# Editing a minibinder against Colicin-E5 Imm protein

Our target is the Colicin-E5 Imm protein from Alteromonadales.

Target sequence: MLDRNFLYSDATEFFTNQGNNIMKLTPAAAIEVCRRSTDLNYIVSRVEGGIWHNPGFEMRLDCIWDRGIVCNGKQLSACEEAIRFIENESEEHSAFIISLQQIKT

Starting minibinder: MSLVDKAYEVLSKLMILVYGEPLFSKERVREYIGDEEDLKALKYFVKNIIRDAYRDGDMSEEERKKIVELAEELLKLLEEAEEELRRRQ

This is the structural model for those sequences.
């Protein structure tokens, strides 16, 4: 069961605990979620970062990456952009929420 | 009740509904509402919550309605804050 007062460091928990758009992840786990998304037929649509106060998450409006409308042909570029964003922001931000959209036609 | 107090209350309710917890402190809300660019960012964030509520096929109509009503109430408060900032300039 998902614990909203927990910072998850294992990307597997995201997929097994319905972590989409709610689970708080360490930077490394968030990156791994992005990497696995392409194999699972998802596209990364949003990354929301902030500060983990241990405990408690404070979202920061200056740490949001949002693709808006996502295209099926952009799955890899979305993944690469999201990972780059997380890497760049992880110096100042300690927790991330990942939103995925399922690719369907 | 001040505009900051009202916005903080509504934003906290919205965050609890969408994310399961309040995600912003009152001090942070005061900072955001007092700055034109931060206000734009906050409005954009709230508008994206509305967009996502309409995109979520698994969300009940009751849950969507609650989210949208709170988000629209918050946007009205942020528009008031924007008006106040313009008057002070």
């Amino acid at each position: 069961m998902l614990d909203r007062n927990f910072l998850y460091s294992d990307a597997t928990e995201f997929f097994t605990n319905q972590g989409n758009n709610i689970m708080k992840l360490t930077p490394a786990a968030a990156i791994e979620v992005c990497r696995r998304s392409t194999d699972l037929n998802y596209i990364v649509s949003r990354v929301e970062g902030g500060i983990w106060h241990n405990p408690g998450f404070e979202m920061r409006l200056d740490c949001i990456w949002d693709r808006g409308i996502v295209c099926n042909g952009k799955q890899l570029s979305a993944c690469e952009e999201a990972i780059r964003f997380i890497e760049n922001e992880s110096e100042e931000h300690s927790a991330f929420i990942i939103s995925l959209q399922q690719i369907k036609t | 009740m001040s505009l900051v107090d009202k916005a903080y209350e509504v934003l906290s309710k919205l965050m609890i509904l969408v994310y399961g917890e309040p995600l912003f402190s009152k001090e942070r809300v005061r900072e955001y509402i007092g700055d034109e660019e931060d206000l734009k960012a906050l409005k954009y964030f709230v508008k994206n919550i509305i967009r996502d509520a309409y995109r979520d096929g698994d969300m009940s109509e009751e849950e969507r309605k609650k989210i949208v009503e709170l988000a629209e109430e918050l946007l009205k408060l942020l528009e008031e804050a924007e008006e106040e900032l313009r008057r002070r300039q």

All the structures and binding effects we discuss come from prediction, and none from laboratory measurement.

## Helix 3 and the binder's loop

We begin with F45I. The binder's F45, on helix 3, rests against the target's M59, L61 and I64. The calculation disfavors this mutant and cannot place it reliably. Isoleucine is still hydrophobic, so the patch probably needs the ring's reach or shape as well.

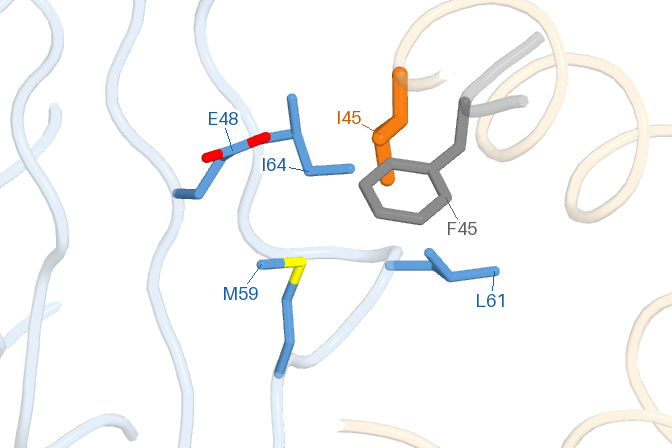
F45I beside target E48, M59, L61 and I64, with the old side chain gray, the new one orange and target residues blue. In every panel, a dashed line is a polar contact in that particular model; only those that persist from model to model count as bonds in the text.

Next come E21M and R51Y. E21, in the binder's loop, forms a salt bridge with target K24, while R51, on helix 3, pairs with target D66 close to the like-charged R46. The mutant is disfavored, and its position is uncertain. Two charge pairs are removed together, so we cannot apportion the cost.

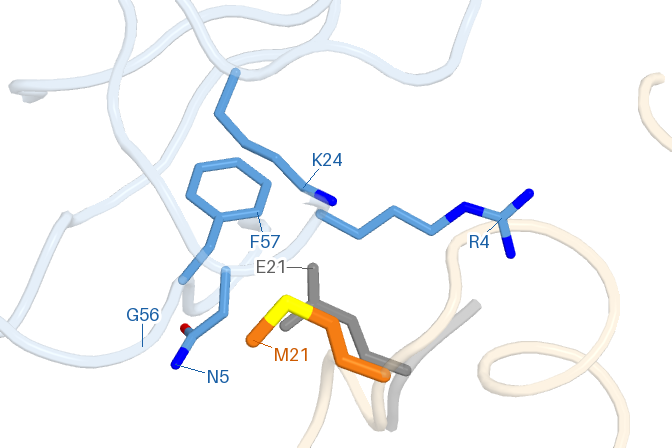
E21M with target R4, N5, K24, G56 and F57.

Now take F24M with L42Y. The loop's F24 touches target M59 and L61, and L42 on helix 3 also meets L61. The calculation is about indifferent, so we keep the parent, our best design so far. Both new residues touch L61, position 24 loses M59, and binder Y44 reaches target D66. Gains and losses may cancel.

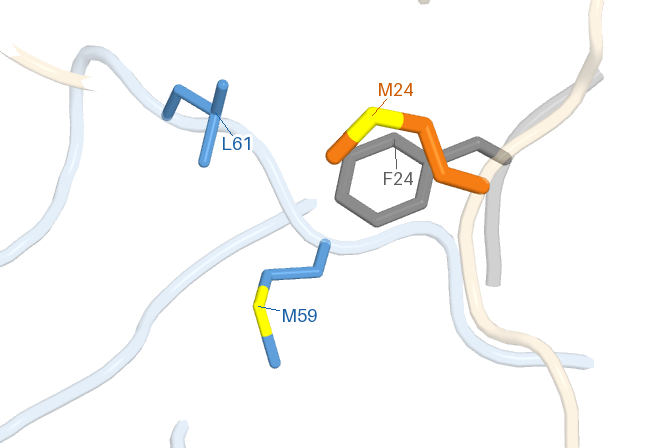
F24M with target M59 and L61.

E21T and R51T put threonine in place of the partners of target K24 and D66. This mutant is strongly disfavored, with no dependable binding pose. Short, neutral side chains presumably cannot stand in for those salt bridges.

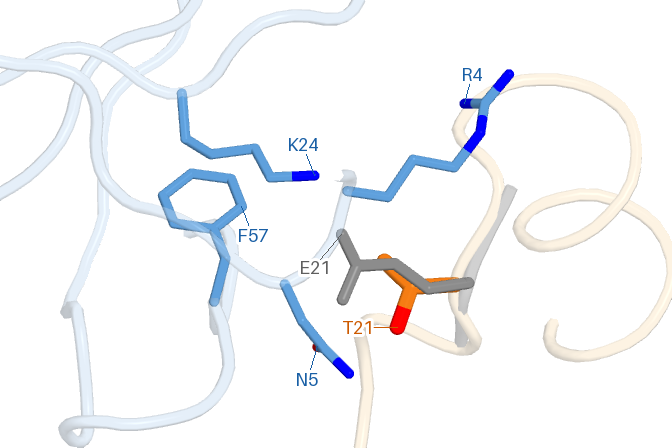
E21T, laid onto the parent's pose, with target R4, N5, K24 and F57.

What about R51W alone, replacing the arginine near target D66 and R46? The calculation disfavors it and yields no trustworthy placement. The pairing with D66 seems to be worth more than any relief from repulsion by R46.

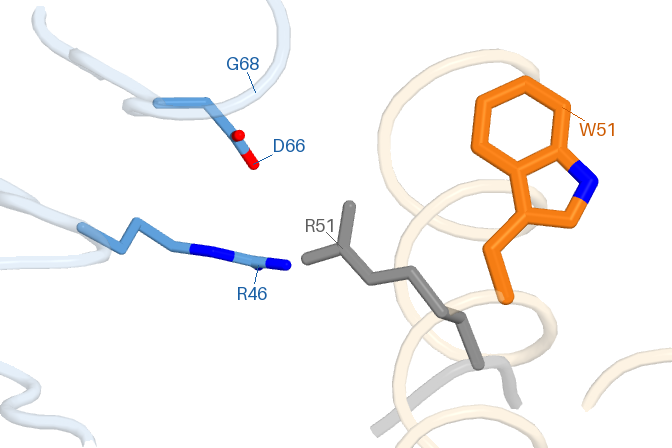
R51W with target R46, D66 and G68.

## Helix 2 and the loop's backbone pairing

On helix 2, Y32D replaces a ring that leans on target L61. The mutant is disfavored, and its pose is unresolved. A small, charged aspartate is probably a poor cover for leucine.

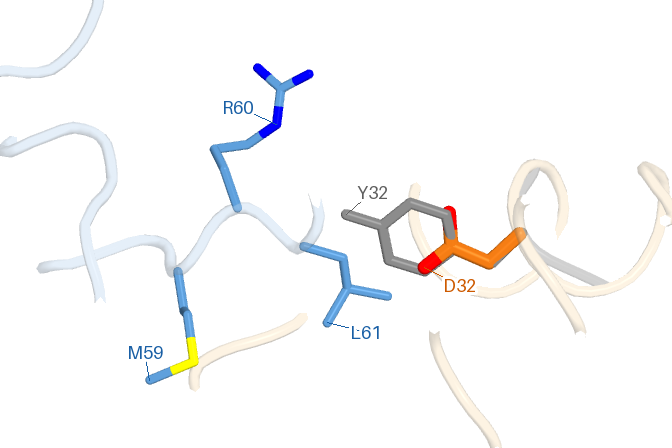
Y32D, laid onto the parent's pose, with target M59, R60 and L61.

Back in the loop, we try L23V. Binder L23 contacts target F57 and M59, and its backbone hydrogen-bonds to that of M59. The calculation strongly favors this mutant, which becomes the parent. Valine keeps the backbone bond and the M59 contact but leaves F57. The contacts do not explain so large a gain, though valine's liking for an extended backbone might help.

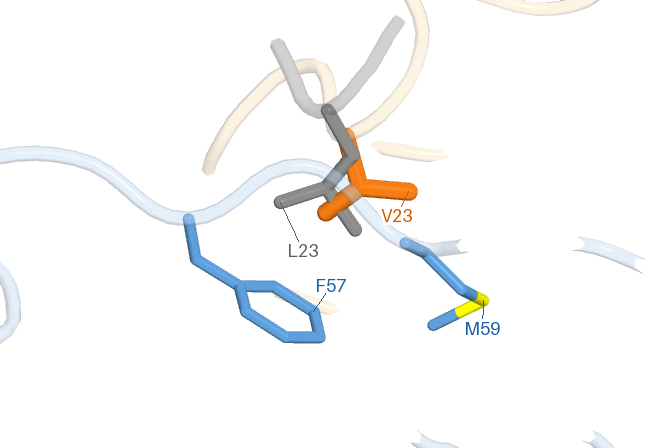
L23V with target F57 and M59.

V23S comes with A41P. The parent's V23 holds target M59 by backbone and side chain, and A41 on helix 3 touches target L61. The pair is heavily disfavored. Serine keeps only the backbone bond, and proline merely grazes L61. Binder M15 reaches M59, but Y19 loses its backbone hydrogen bond to target R4. Lost hydrophobic contact, a proline-strained helix or both could be responsible.

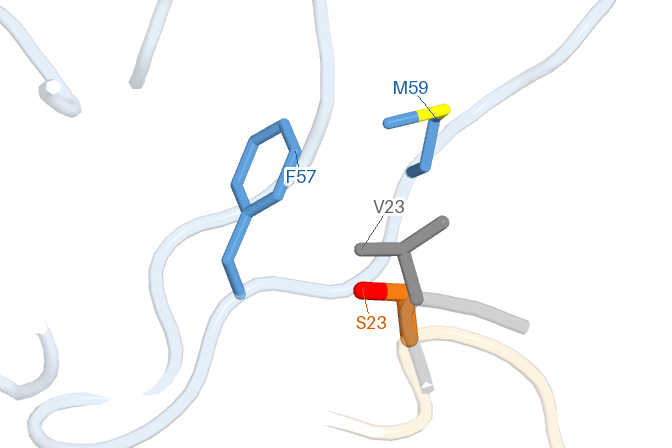
V23S with target F57 and M59.

Consider E21Q with F24M, changing the loop's partner for target K24 and its ring over target M59 and L61. The calculation strongly disfavors the mutant and cannot settle where it sits. Since F24M was tolerated earlier, suspicion falls on the lost charge, although that was in another background.

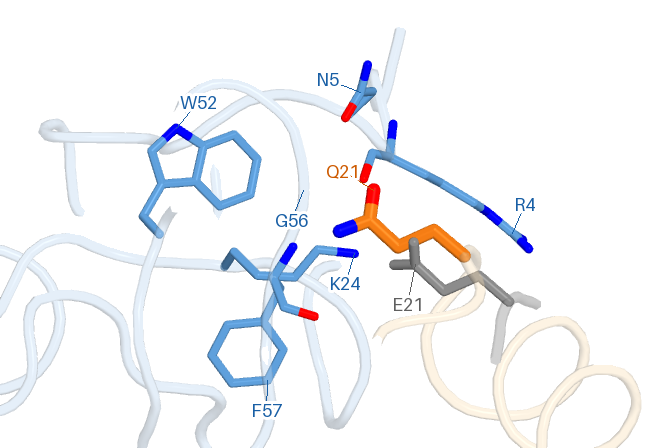
E21Q with target R4, N5, K24, W52, G56 and F57.

F24E changes that same ring over target M59 and L61, this time alone. It is disfavored by a wide margin. The binder adopts a different pose, in which the glutamate makes no lasting contact with the target. This hydrophobic surface likely resists burying a charge.

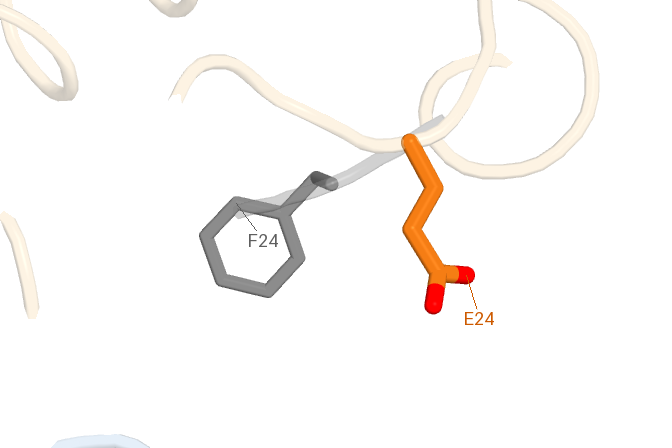
F24E, with the parent laid onto the new pose and no target residue near enough to draw.

## Around target E58, R60 and E48

Now we combine R28S and Y44K. R28, on helix 2, pairs with target E58 but lies near the positive R60, while Y44 on helix 3 has no steady contact. The calculation favors this mutant, and both edits go into the parent.

S28 hydrogen-bonds to both E58 and R60, while K44 has no regular partner. Binder S25 also bonds to E58, E31 forms a salt bridge with R60, and Y32 settles against R60. Removing the arginine plausibly lets helix 2 engage R60, but neither edit is tested alone.

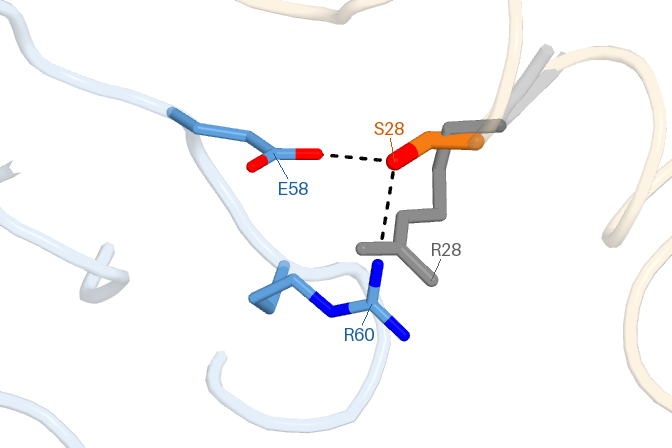
R28S with target E58 and R60.

Next is Y19M with R51Y. Y19, on helix 1, lies against target E48, M59 and I97, hydrogen-bonds to E48, and bonds through its backbone to R4. R51 still pairs with target D66. The mutant is disfavored by the calculation.

Methionine retains only the R4 and M59 contacts, Y51 finds no steady partner, and binder N48 loses its hydrogen bond to D66. New links from binder E21 to target R4 and from Y32 to target R60 apparently fail to compensate for the polar contacts lost at E48 and D66.

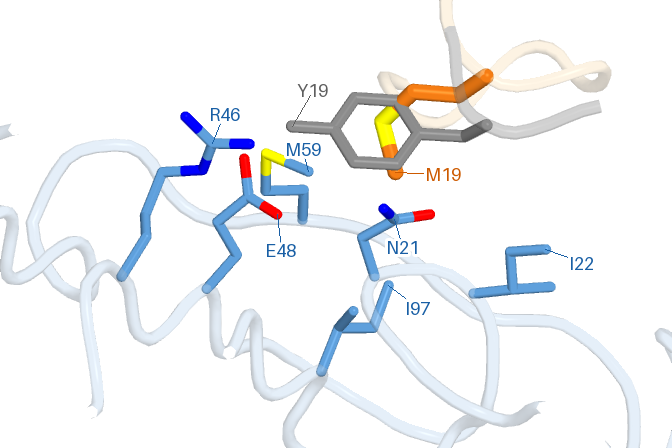
Y19M with target N21, I22, R46, E48, M59 and I97.

## The loop against target F57 and M59

Here are A7V and V23Y. A7, on helix 1, makes no consistent target contact. In this parent, V23 touches target F57 as well as M59 and keeps its backbone bond. The mutant is favored, and we carry both edits forward.

Y23 preserves those contacts, reaches target I97 and hydrogen-bonds to target K24. Binder M15 now meets target M59, E21 pairs with R4, and Y32 bonds to R60, although Y19 gives up I97 and S25 gives up E58. V7 stays out of the interface, making tyrosine the likelier contributor, but we cannot separate the two.

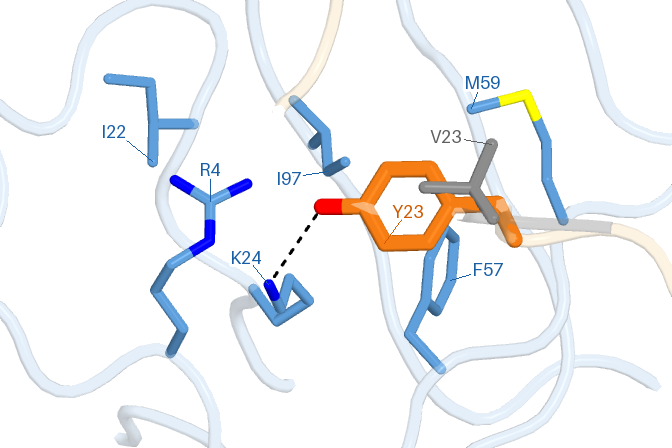
V23Y with target R4, I22, K24, F57, M59 and I97.

Y23I and F24L replace both loop rings, one spanning target K24, F57, M59 and I97, the other covering M59 and L61. The calculation strongly disfavors the combination. I23 keeps F57, M59 and the backbone bond but loses K24 and I97, and L24 loses L61. Binder M15 and Y19 also leave M59. This thinner coverage probably outweighs new contacts from binder A41 to target L61 and from R55 to the backbone of target G68.

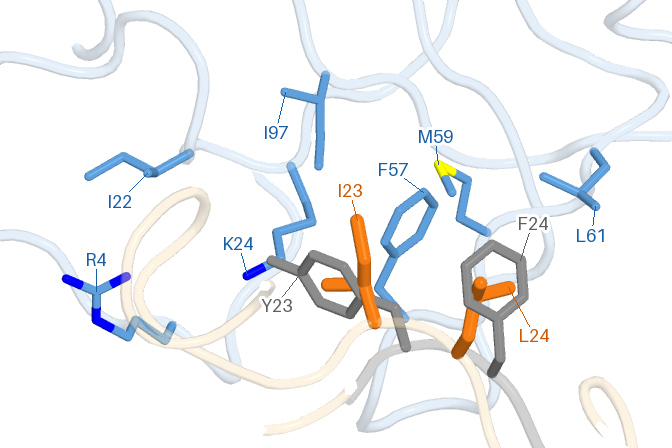
Y23I and F24L with target R4, I22, K24, F57, M59, L61 and I97.

## The hydrophobic patch and its charged rim

F45R puts arginine where helix 3 meets target M59, L61 and I64. The mutant is strongly disfavored, and no reliable complex emerges. Arginine has length, but its charge presumably suits this greasy patch badly.

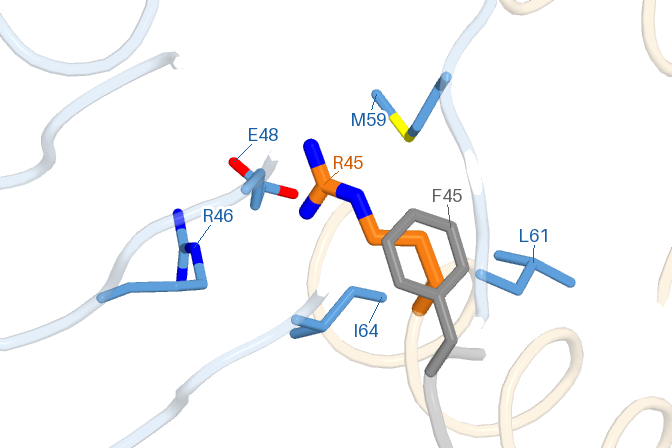
F45R with target R46, E48, M59, L61 and I64.

With E21P, we replace a loop glutamate that now lies against target R4 and pairs with both R4 and K24. The calculation disfavors this sharply and leaves the pose in doubt. Proline removes the charge and may also distort the loop.

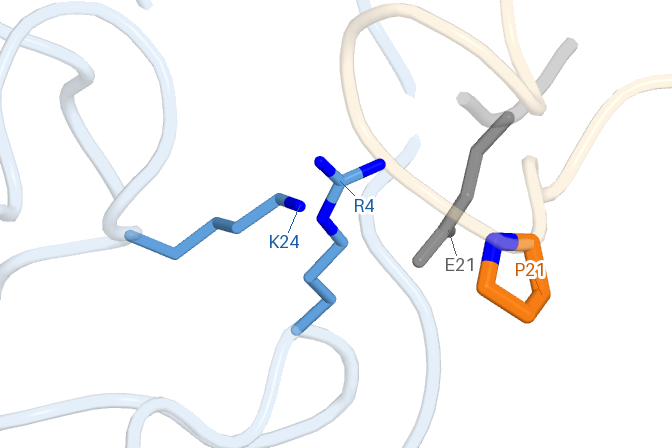
E21P with target R4 and K24.

F45W and R51A change helix 3's ring over target M59, L61 and I64 and its salt bridge to target D66. This mutant is strongly disfavored. Tryptophan keeps I64 and hydrogen-bonds to target E48, but leaves M59 and L61, while alanine only brushes target I69. Binder D38 and A41 reach L61 and N48 leans on D66, yet F24 loses L61 and E21 loses both salt bridges. An oversized ring, the missing arginine or both may unsettle the interface.

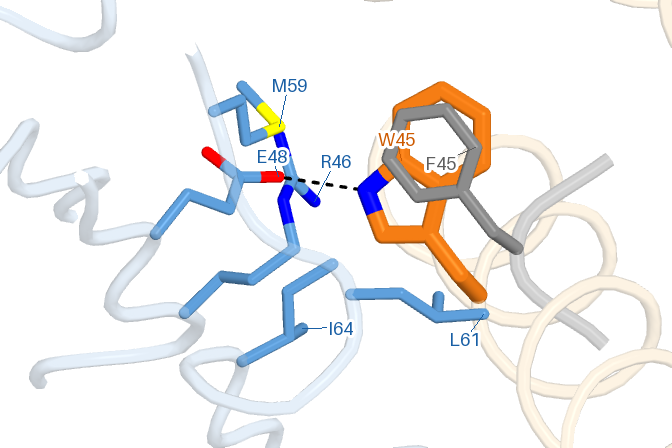
F45W with target R46, E48, M59, L61 and I64.

## What the target asks of a binder

The best design is the mutant made with A7V and V23Y, which differs from the start by A7V, L23Y, R28S and Y44K. The calculation strongly favors it over the starting binder and models its interface with confidence.

Final sequence: MSLVDKVYEVLSKLMILVYGEPYFSKESVREYIGDEEDLKALKKFVKNIIRDAYRDGDMSEEERKKIVELAEELLKLLEEAEEELRRRQ

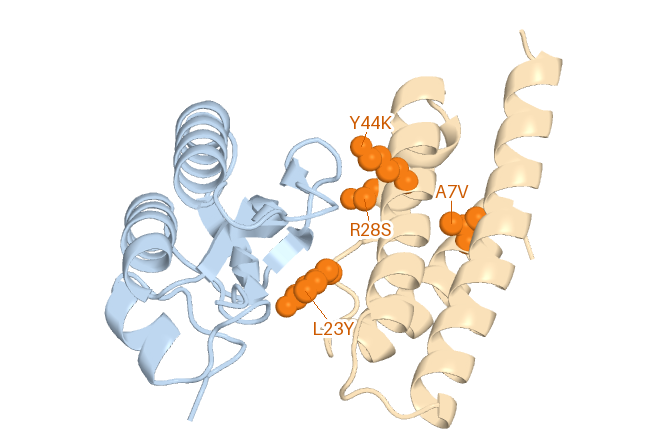
The final complex, with the target pale blue, the binder pale orange and side chains that differ from the start as orange spheres.

The predictions favor hydrophobic cover over target M59, L61 and I64, supplied by binder M15, Y19, F24, Y32, L42 and F45. Phenylalanine is preferred at 45, while 24 can take methionine, at least alongside L42Y. At 23, the backbone pairs with target M59, and the favored design uses tyrosine to reach target F57, I97 and K24.

Around that core, the predictions favor matched polar partners: binder E21 for target R4 and K24, Y19 for target E48, N48 and R51 for target D66, and D52 for target R46. A small polar residue at 28, with E31 nearby, appears to suit target E58 and R60.

What they suggest avoiding is charge at binder positions 24, 32 or 45, shrinking both loop rings together, and giving up E21 or R51. Every mutant lacking either of those charges is disfavored, although most carry a second edit.